# Antibody Fv mutations at the surface of HypC

## Sequences and site

Target, hydrogenase expression/formation protein HypC from Alphaproteobacteria: MCMGIPMKVREVGFGYAVCDDRGAERIIDTMLVGEVKQDDWLLVFIDAAREVIAEEDALKIRDALKAVQLAMIGDGNLDHLFADLTNVAPAQSDK

Starting Fv: VH: EVQLVESGGGLVQPGGSLRLSCAASGFTFLYAILHWVRQAPGKGLEWVSAILLLFGSTYYADSVKGRFTISRDNSKNTLYLQMNSLRAEDTAVYYCARQRISPDKALRYLDVWGQGTLVTVSS VL: DIQMTQSPSSLSASVGDRVTITCQASQDNGNEVNWYQQKPGKAPKLLIYDTSSLYTGVPSRFSGSGSGTDFTFTISSLQPEDIATYYCQQTGSSTITFGQGTKVEIK

In silico complex, binder last:
């Protein structure tokens, strides 16, 4: 099960970043994305960044995730809906 | 008390192999990046390799890629460096060194060093 | 890759002298610089981290400053026990780079 969550980089370490995950700080593995900078947005799956994304896209994904969560109150099936949203980078079009 | 103790150095012929160990104690092993740094006789410090212990991600200097493998055994709090296809230019004292990691901020320095172990590659 | 160039490569000074070592990064990547002391036959020790922060237990005669590509390490009053080689160092996202070292001796 894989959920892509946009997280903003607070600080850059060696091979990792300290990121904001909805108000909580998390250590995110950055090996796959290489060079990252403070204030970059990362698309994070579990504990690893898969992509550096534009802030505009990150905010759209975050807002979409909030809307899905609100619609699914009490539903444990969030991971399924989130997986559909992981195609945002090529999907300037609807999916 | 935080300690790093290297072992496994010695004399080896060119083309040979050697495995170094670094025993760690006095800190939470997973919340570190452990590095190998070497120093050829009379020369400066040269970074060799690192492992981010939390995730197992590995990093290598270009000069050793494909020949050296960094690894660890979390149950023994031990870092390893497997060195293959050794050459005379690999002759050095090999140090292990700790970089702490923290969710609060990125720590970017090597705060604890071992005493080093000598590797001599000679015919 | 960032290269770190230290100046001078070696120096001799008298006890009590002010000693200054410089370190220049080949490009400005926004990174801080750390300074290590290595006495003969011993492992390196961290003295200064993040350009100007004194590591725990390090005497106050050691200091650091700089920004961008130009960084300075200073010993305000050289002591006999400060005979050592000093290294600057930066941490990138996937590499670590040391300067070539500066050997400090007493006249």
């Amino acid at each position: 099960m894989c959920m892509g969550i946009p997280m903003k980089v607070r600080e850059v370490g060696f091979g990792y970043a300290v990121c904001d995950d909805r108000g909580a700080e998390r250590i995110i593995d950055t090996m796959l994305v290489g060079e990252v900078k403070q204030d970059d947005w990362l698309l994070v799956f579990i504990d690893a960044a898969r992509e550096v994304i534009a802030e505009e896209d990150a905010l759209k994904i975050r807002d979409a995730l909030k809307a899905v969560q609100l619609a699914m109150i009490g539903d444990g099936n969030l991971d399924h809906l989130f997986a559909d949203l992981t195609n945002v980078a090529p999907a300037q079009s609807d999916k | 008390e935080v300690q790093l103790v290297e072992s496994g150095g010695g004399l080896v012929q060119p083309g040979g192999s050697l495995r170094l160990s670094c025993a760690a104690s006095g800190f939470t092993f997973l919340y570190a990046i452990l590095h190998w740094v070497r120093q050829a006789p009379g020369k400066g410090l040269e970074w060799v390799s690192a492992i981010l212990l939390l995730f197992g991600s590995t990093y290598y200097a270009d000069s050793v890629k494909g020949r050296f493998t960094i690894s660890r055994d979390n149950s023994k709090n031990t870092l390893y460096l497997q060195m293959n296809s050794l050459r005379a230019e690999d002759t050095a004292v090999y140090y292990c060194a700790r970089q702490r990691i923290s969710p609060d901020k990125a720590l970017r320095y090597l705060d604890v060093w071992g005493q080093g172990t000598l590797v001599t590659v000679s015919s | 890759d960032i290269q770190m160039t230290q100046s001078p490569s070696s120096l001799s000074a008298s006890v009590g002298d002010r000693v200054t070592i410089t370190c220049q990064a080949s490009q400005d990547n926004g990174n801080e610089v750390n300074w290590y002391q290595q006495k003969p036959g011993k492992a390196p020790k961290l003295l200064i981290y993040d350009t100007s922060s004194l590591y725990t237990g390090v005497p106050s005669r050691f200091s650091g400053s700089g920004s961008g590509t130009d960084f300075t390490f200073t010993i305000s009053s050289l002591q006999p026990e400060d005979i050592a080689t000093y290294y600057c160092q930066q941490t990138g996202s996937s590499t670590i780079t040391f300067g070539q070292g500066t050997k400090v001796e007493i006249k």

The site examined comprises strands and loops within target Arg10–Tyr16 and Glu25–Val36, including helical Met31, along with Val18 and Asp47. All structures and changes in binding are computed, not measured.

HC and LC mark heavy- and light-chain residues, numbered sequentially along each chain; unprefixed residues are the target's. Each mutant is compared with the parent sequence, the best design so far.

## Positions in CDR-L3, CDR-H2 and CDR-H1

LC Ile96→Trp enlarges a CDR-L3 residue whose contacts are unknown, because the starting Fv has no reliable pose. The mutant is a weaker predicted binder than the parent sequence. Its pose is also uncertain, so contacts offer no explanation.

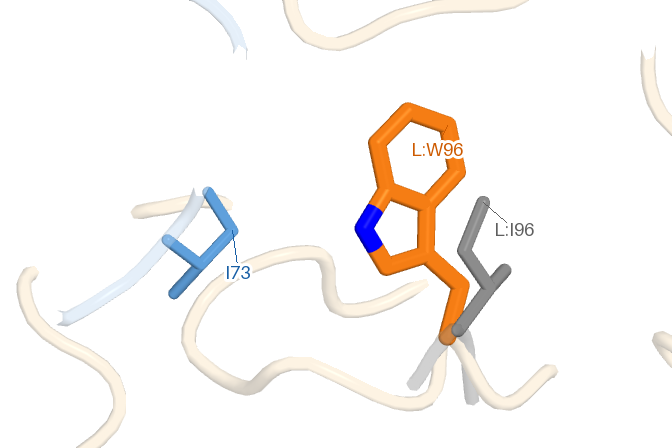
LC Ile96→Trp near target Ile73, with the old side chain gray, the new one orange and target residues blue. Only one of the repeated predictions is pictured each time, with dashes for its possible hydrogen bonds; the text counts only contacts that most of the models share.

HC Leu52→Phe introduces an aromatic ring in CDR-H2, again at a position without assignable contacts. Taken on its own, it is predicted to disfavor binding. The complex remains poorly defined and the cause unclear.

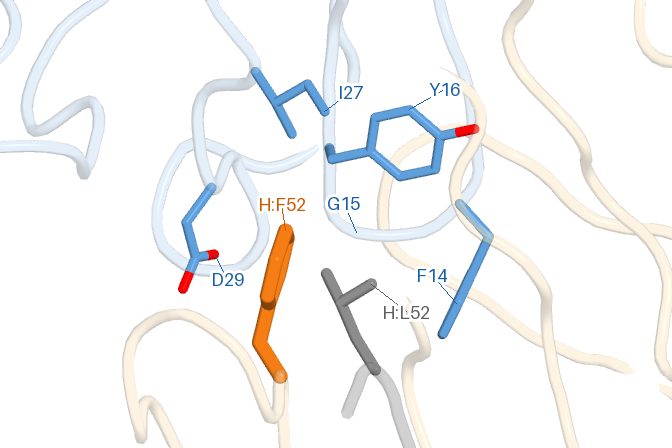
HC Leu52→Phe with target Phe14, Gly15, Tyr16, Ile27 and Asp29.

HC Ile33→Val shortens a CDR-H1 residue whose partners are likewise undefined. The predicted advantage goes to the mutant, which becomes the parent sequence. A credible pose emerges, with HC Val33 against target Phe14. Removing one carbon may make room for that ring while keeping a hydrophobic surface beside it.

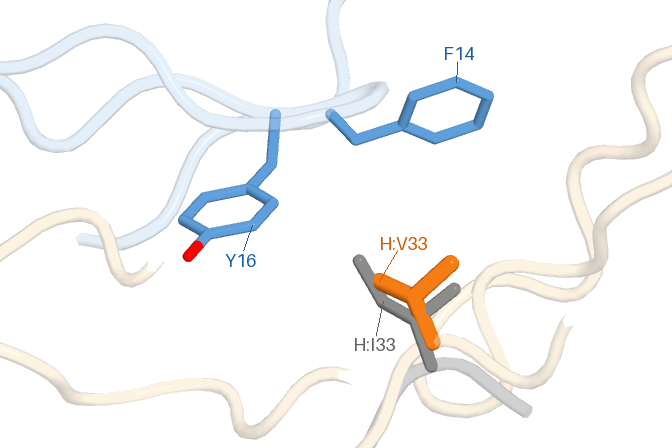
HC Ile33→Val with target Phe14 and Tyr16.

## Loops facing the Glu11–Tyr16 segment and Met31

HC Arg100→Phe replaces a CDR-H3 residue that only grazes target Tyr16. Predicted binding is far weaker, and the pose becomes unreliable. So marginal a contact does not explain the loss; the arginine may instead support the loop's shape.

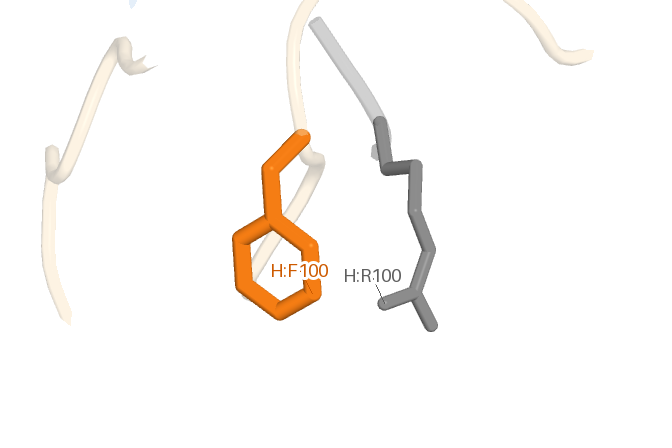
HC Arg100→Phe, superposed on the parent pose.

HC Leu52→Trp + LC Thr91→Phe + LC Ser93→Ile alters residues that lie against target Tyr16, Phe14 and Glu35, respectively. LC Ser93 also hydrogen-bonds to Glu35 and, backbone to backbone, to Gly15. The Fv is now expected to bind much less readily. No dependable pose remains. Crowding and loss of the serine hydroxyl are plausible causes, but no single mutation can be blamed.

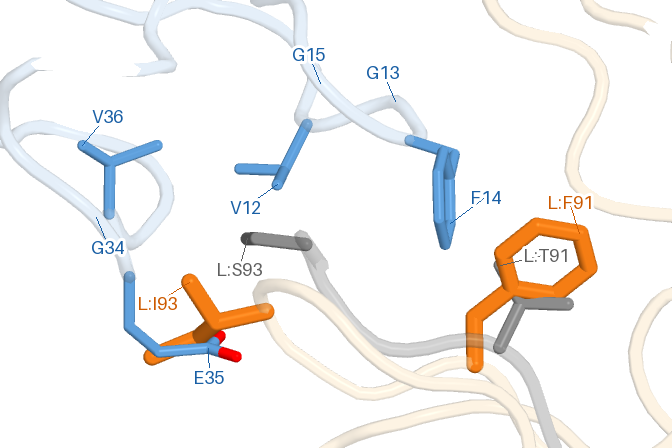
LC Ser93→Ile and LC Thr91→Phe, superposed on the parent pose near target Phe14, Gly15 and Glu35.

HC Thr58→Asp adds a negative charge to a CDR-H2 position in faint contact with target Met31. The target is predicted to be bound worse than by the parent sequence. The mutant cannot be placed with confidence. Repulsion from nearby acidic residues such as target Asp29 is conceivable, though the contacts do not show it.

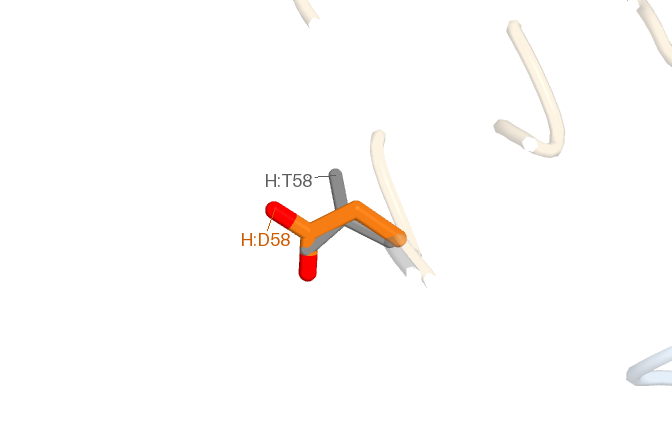
HC Thr58→Asp, superposed on the parent pose.

HC Ala106→Met lengthens a CDR-H3 side chain that rests on target Glu11 and Val12. This mutant is a much weaker predicted binder and lacks a defined pose. Alanine probably lets the loop approach the target strand more closely than methionine allows.

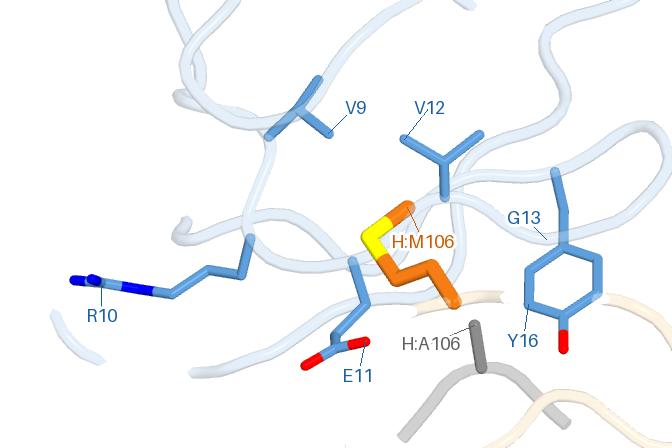
HC Ala106→Met, superposed on the parent pose near target Arg10, Glu11, Val12 and Tyr16.

HC Ser57→Ile changes a CDR-H2 residue that hydrogen-bonds to target Asp29 and touches Met31. In the model, this mutation alone strongly disfavors binding, and the pose is lost. Isoleucine cannot donate a side-chain hydrogen bond, and its branched bulk may fit poorly beside the carboxylate.

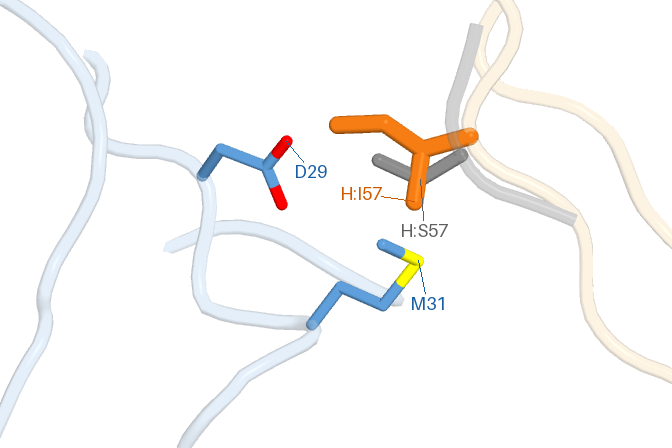
HC Ser57→Ile, superposed on the parent pose near target Asp29 and Met31.

LC Thr95→Asp affects a CDR-L3 residue that brushes target Phe14. The parent sequence holds a large predicted advantage, and the mutant's placement is uncertain. A carboxylate may be costly to strip of water near this hydrophobic ring, although so light a contact is thin evidence.

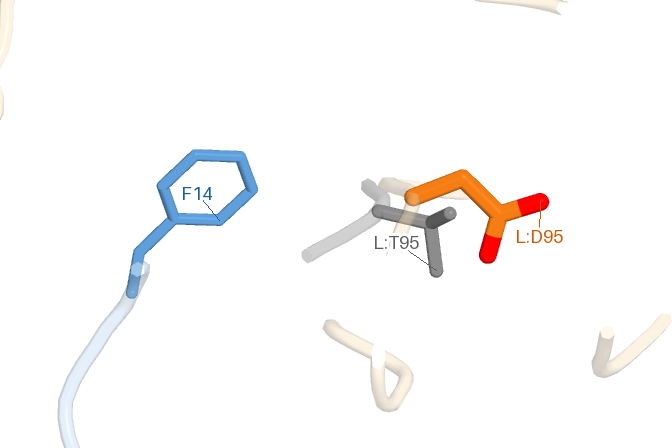
LC Thr95→Asp, superposed on the parent pose near target Phe14.

HC Ala106→Tyr puts a ring where alanine meets target Glu11 and Val12. Computed binding is far weaker, with no trustworthy pose. Methionine and tyrosine differ chemically but fare alike, which suggests that space is the constraint.

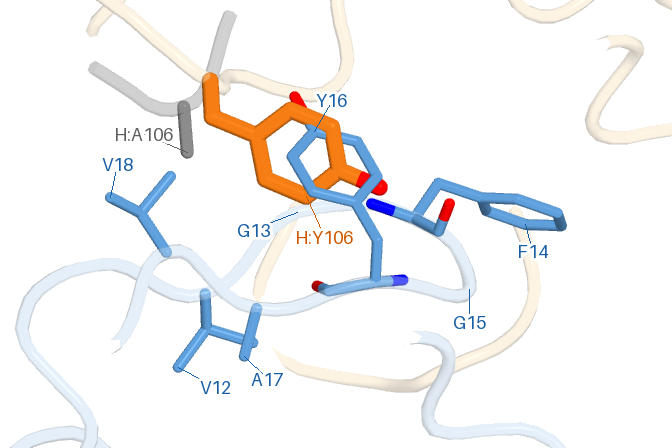
HC Ala106→Tyr, superposed on the parent pose near target Val12, Tyr16 and Val18.

## Around the Gly13–Gly15 loop

HC Tyr59→Trp expands a CDR-H2 ring lying across target Phe14, Gly15 and Met31. The Fv is predicted to bind more readily, and this mutant becomes the parent sequence. The indole keeps the same partners and may cover them more fully. Elsewhere, HC Gln99 gains a hydrogen bond to the Phe14 backbone, and the HC Leu107 backbone gains one to Tyr16. HC Leu52 shifts from Tyr16 to Asp29, while LC Ser93 stops packing against Glu35.

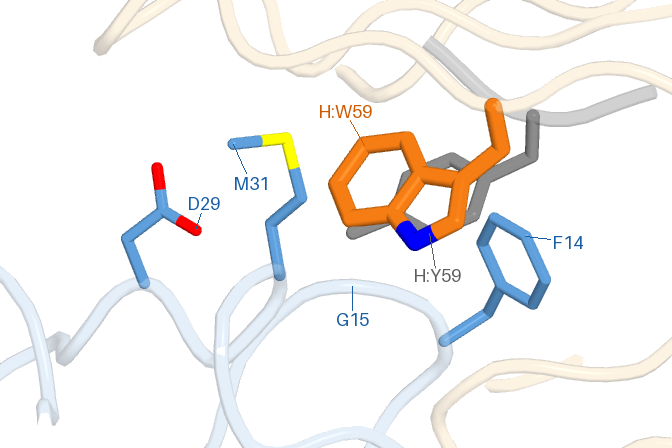
HC Tyr59→Trp with target Phe14, Gly15, Asp29 and Met31.

HC Asp104→Glu + HC Arg108→Lys + LC Ser93→Gln changes polar residues in CDR-H3 and CDR-L3. The HC Asp104 backbone hydrogen-bonds to target Arg10, and HC Arg108 lies against Val12 and Gly13. LC Ser93 hydrogen-bonds to Glu35 and to the backbones of Gly15, Gly34 and Val36. The target is expected to be bound better than by the parent sequence, and all three mutations are carried forward.

HC Lys108 now hydrogen-bonds to the Val12 backbone. LC Gln93 keeps the Gly15 and Val36 bonds, gives up the others, and packs against Val12 and Glu35. HC Glu104 loses the Arg10 bond and sits near the like charge of Glu25. In CDR-H2, HC Leu52 moves from Asp29 to Gly15 and Tyr16, and HC Phe55 reaches Ile28. The HC Ser57–Asp29 bond and the HC Trp47–Phe14 contact disappear. New packing and backbone recognition may outweigh these costs, but the individual contributions are unresolved.

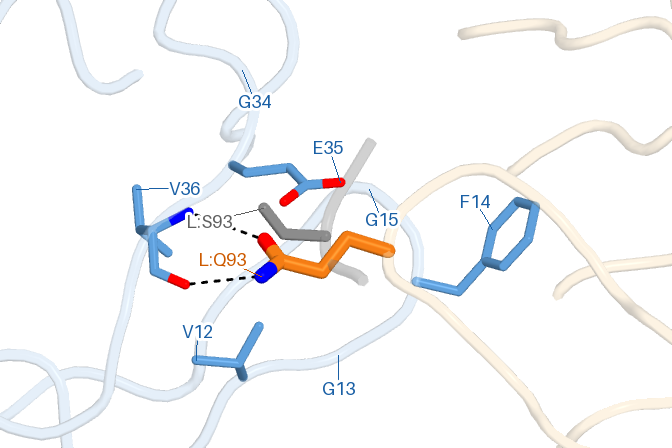
LC Ser93→Gln with target Val12, Gly15, Gly34, Glu35 and Val36.

## CDR-H3 beside Ile27

HC Ile101→Val trims a side chain nestled against target Tyr16 and Ile27. The mutant is a stronger predicted binder and becomes the parent sequence. Valine keeps both partners, so the contacts do not explain the gain; the smaller residue may simply fit with less strain.

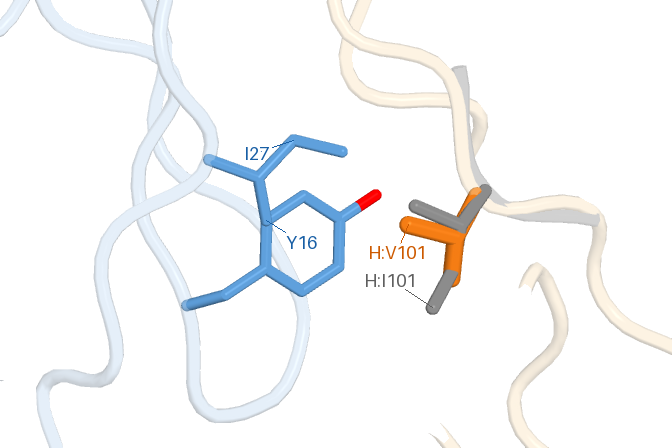
HC Ile101→Val with target Tyr16 and Ile27.

HC Trp59→Tyr + HC Gln99→Ile + HC Pro103→Val restores the earlier ring over target Phe14, Gly15 and Met31, replaces a glutamine that skims Phe14, and removes a proline resting on Ile27. Together these appear binding-neutral in the model, and the parent sequence stays. HC Tyr59 keeps the same partners, while HC Ile99 has no persistent contact. HC Val103 touches Glu25, Arg26 and Ile27, and its backbone hydrogen-bonds to Arg10. HC Trp47, HC Ser57 and HC Ala106 gain packing, but HC Leu54 loses Ile27 and HC Phe55 loses Ile28. These changes may cancel.

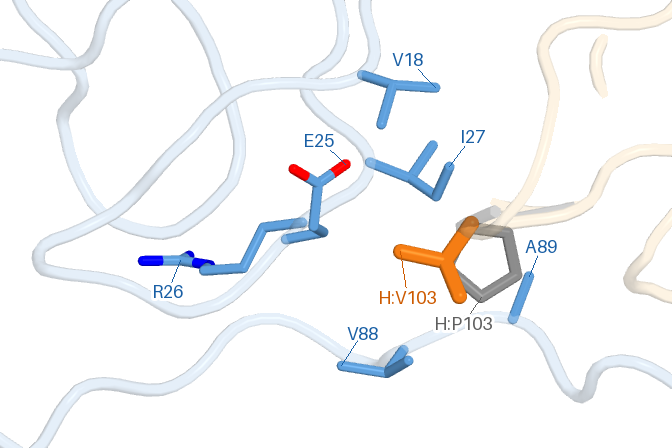
HC Pro103→Val with target Val18, Glu25, Arg26 and Ile27.

HC Pro103→Val alone replaces the same proline against target Ile27. The predicted result is roughly a tie, and the mutation is not retained. Valine contacts Glu25 and Ile27 and again forms the backbone bond to Arg10, while HC Ser57 picks up Met31. Greater loop flexibility may offset these contacts. The result also suggests that HC Trp59→Tyr + HC Gln99→Ile has little net effect, although opposing effects remain possible.

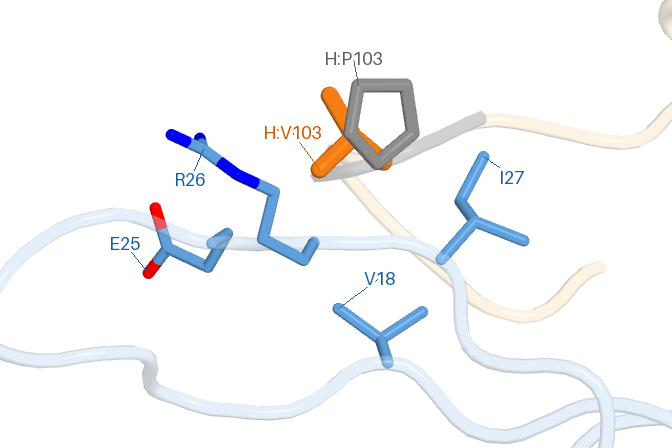
HC Pro103→Val with target Val18, Glu25, Arg26 and Ile27.

## Requirements of the HypC surface

The best design carries HC Ile33→Val + HC Tyr59→Trp + HC Ile101→Val + HC Asp104→Glu + HC Arg108→Lys + LC Ser93→Gln. It has a well-defined modelled interface and is predicted to bind far better than the starting Fv.

Final Fv: VH: EVQLVESGGGLVQPGGSLRLSCAASGFTFLYAVLHWVRQAPGKGLEWVSAILLLFGSTWYADSVKGRFTISRDNSKNTLYLQMNSLRAEDTAVYYCARQRVSPEKALKYLDVWGQGTLVTVSS VL: DIQMTQSPSSLSASVGDRVTITCQASQDNGNEVNWYQQKPGKAPKLLIYDTSSLYTGVPSRFSGSGSGTDFTFTISSLQPEDIATYYCQQTGQSTITFGQGTKVEIK

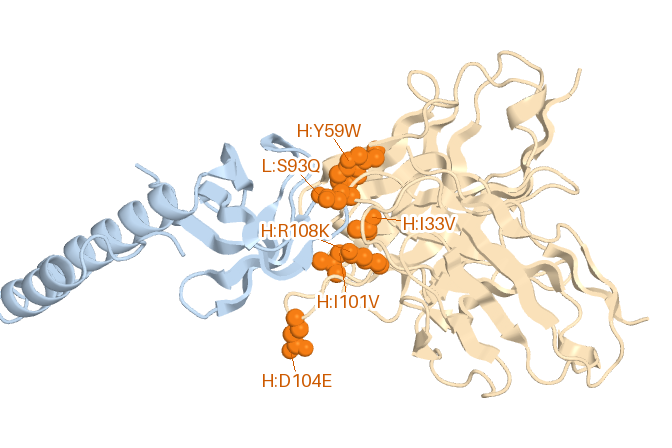
The final complex, with the target pale blue, the Fv pale orange and side chains that differ from the start as orange spheres.

The predictions favor a close-fitting, largely hydrophobic pocket for target Phe14, formed by HC Val33, HC His35, HC Ala50, LC Thr91 and LC Ile96, with the broad ring of HC Trp59 extending to Met31. Target Tyr16 and Ile27 make a second patch, covered by HC Leu52, HC Leu54, HC Phe55, HC Val101 and HC Pro103. Valine is preferred over isoleucine at HC 33 and HC 101, and HC 103 accepts proline or valine.

At the rim, the favored design uses polar side chains: HC Lys105 forms a salt bridge with target Glu11, while HC Lys108 and LC Gln93 hydrogen-bond to exposed target backbone. The predictions argue for keeping HC 106 as small as alanine, and against isoleucine at HC 57, phenylalanine at HC 100, and aspartate at HC 58 or LC 95. Larger rings at HC 52 and LC 96 are also disfavored, though that evidence comes from poorly defined complexes.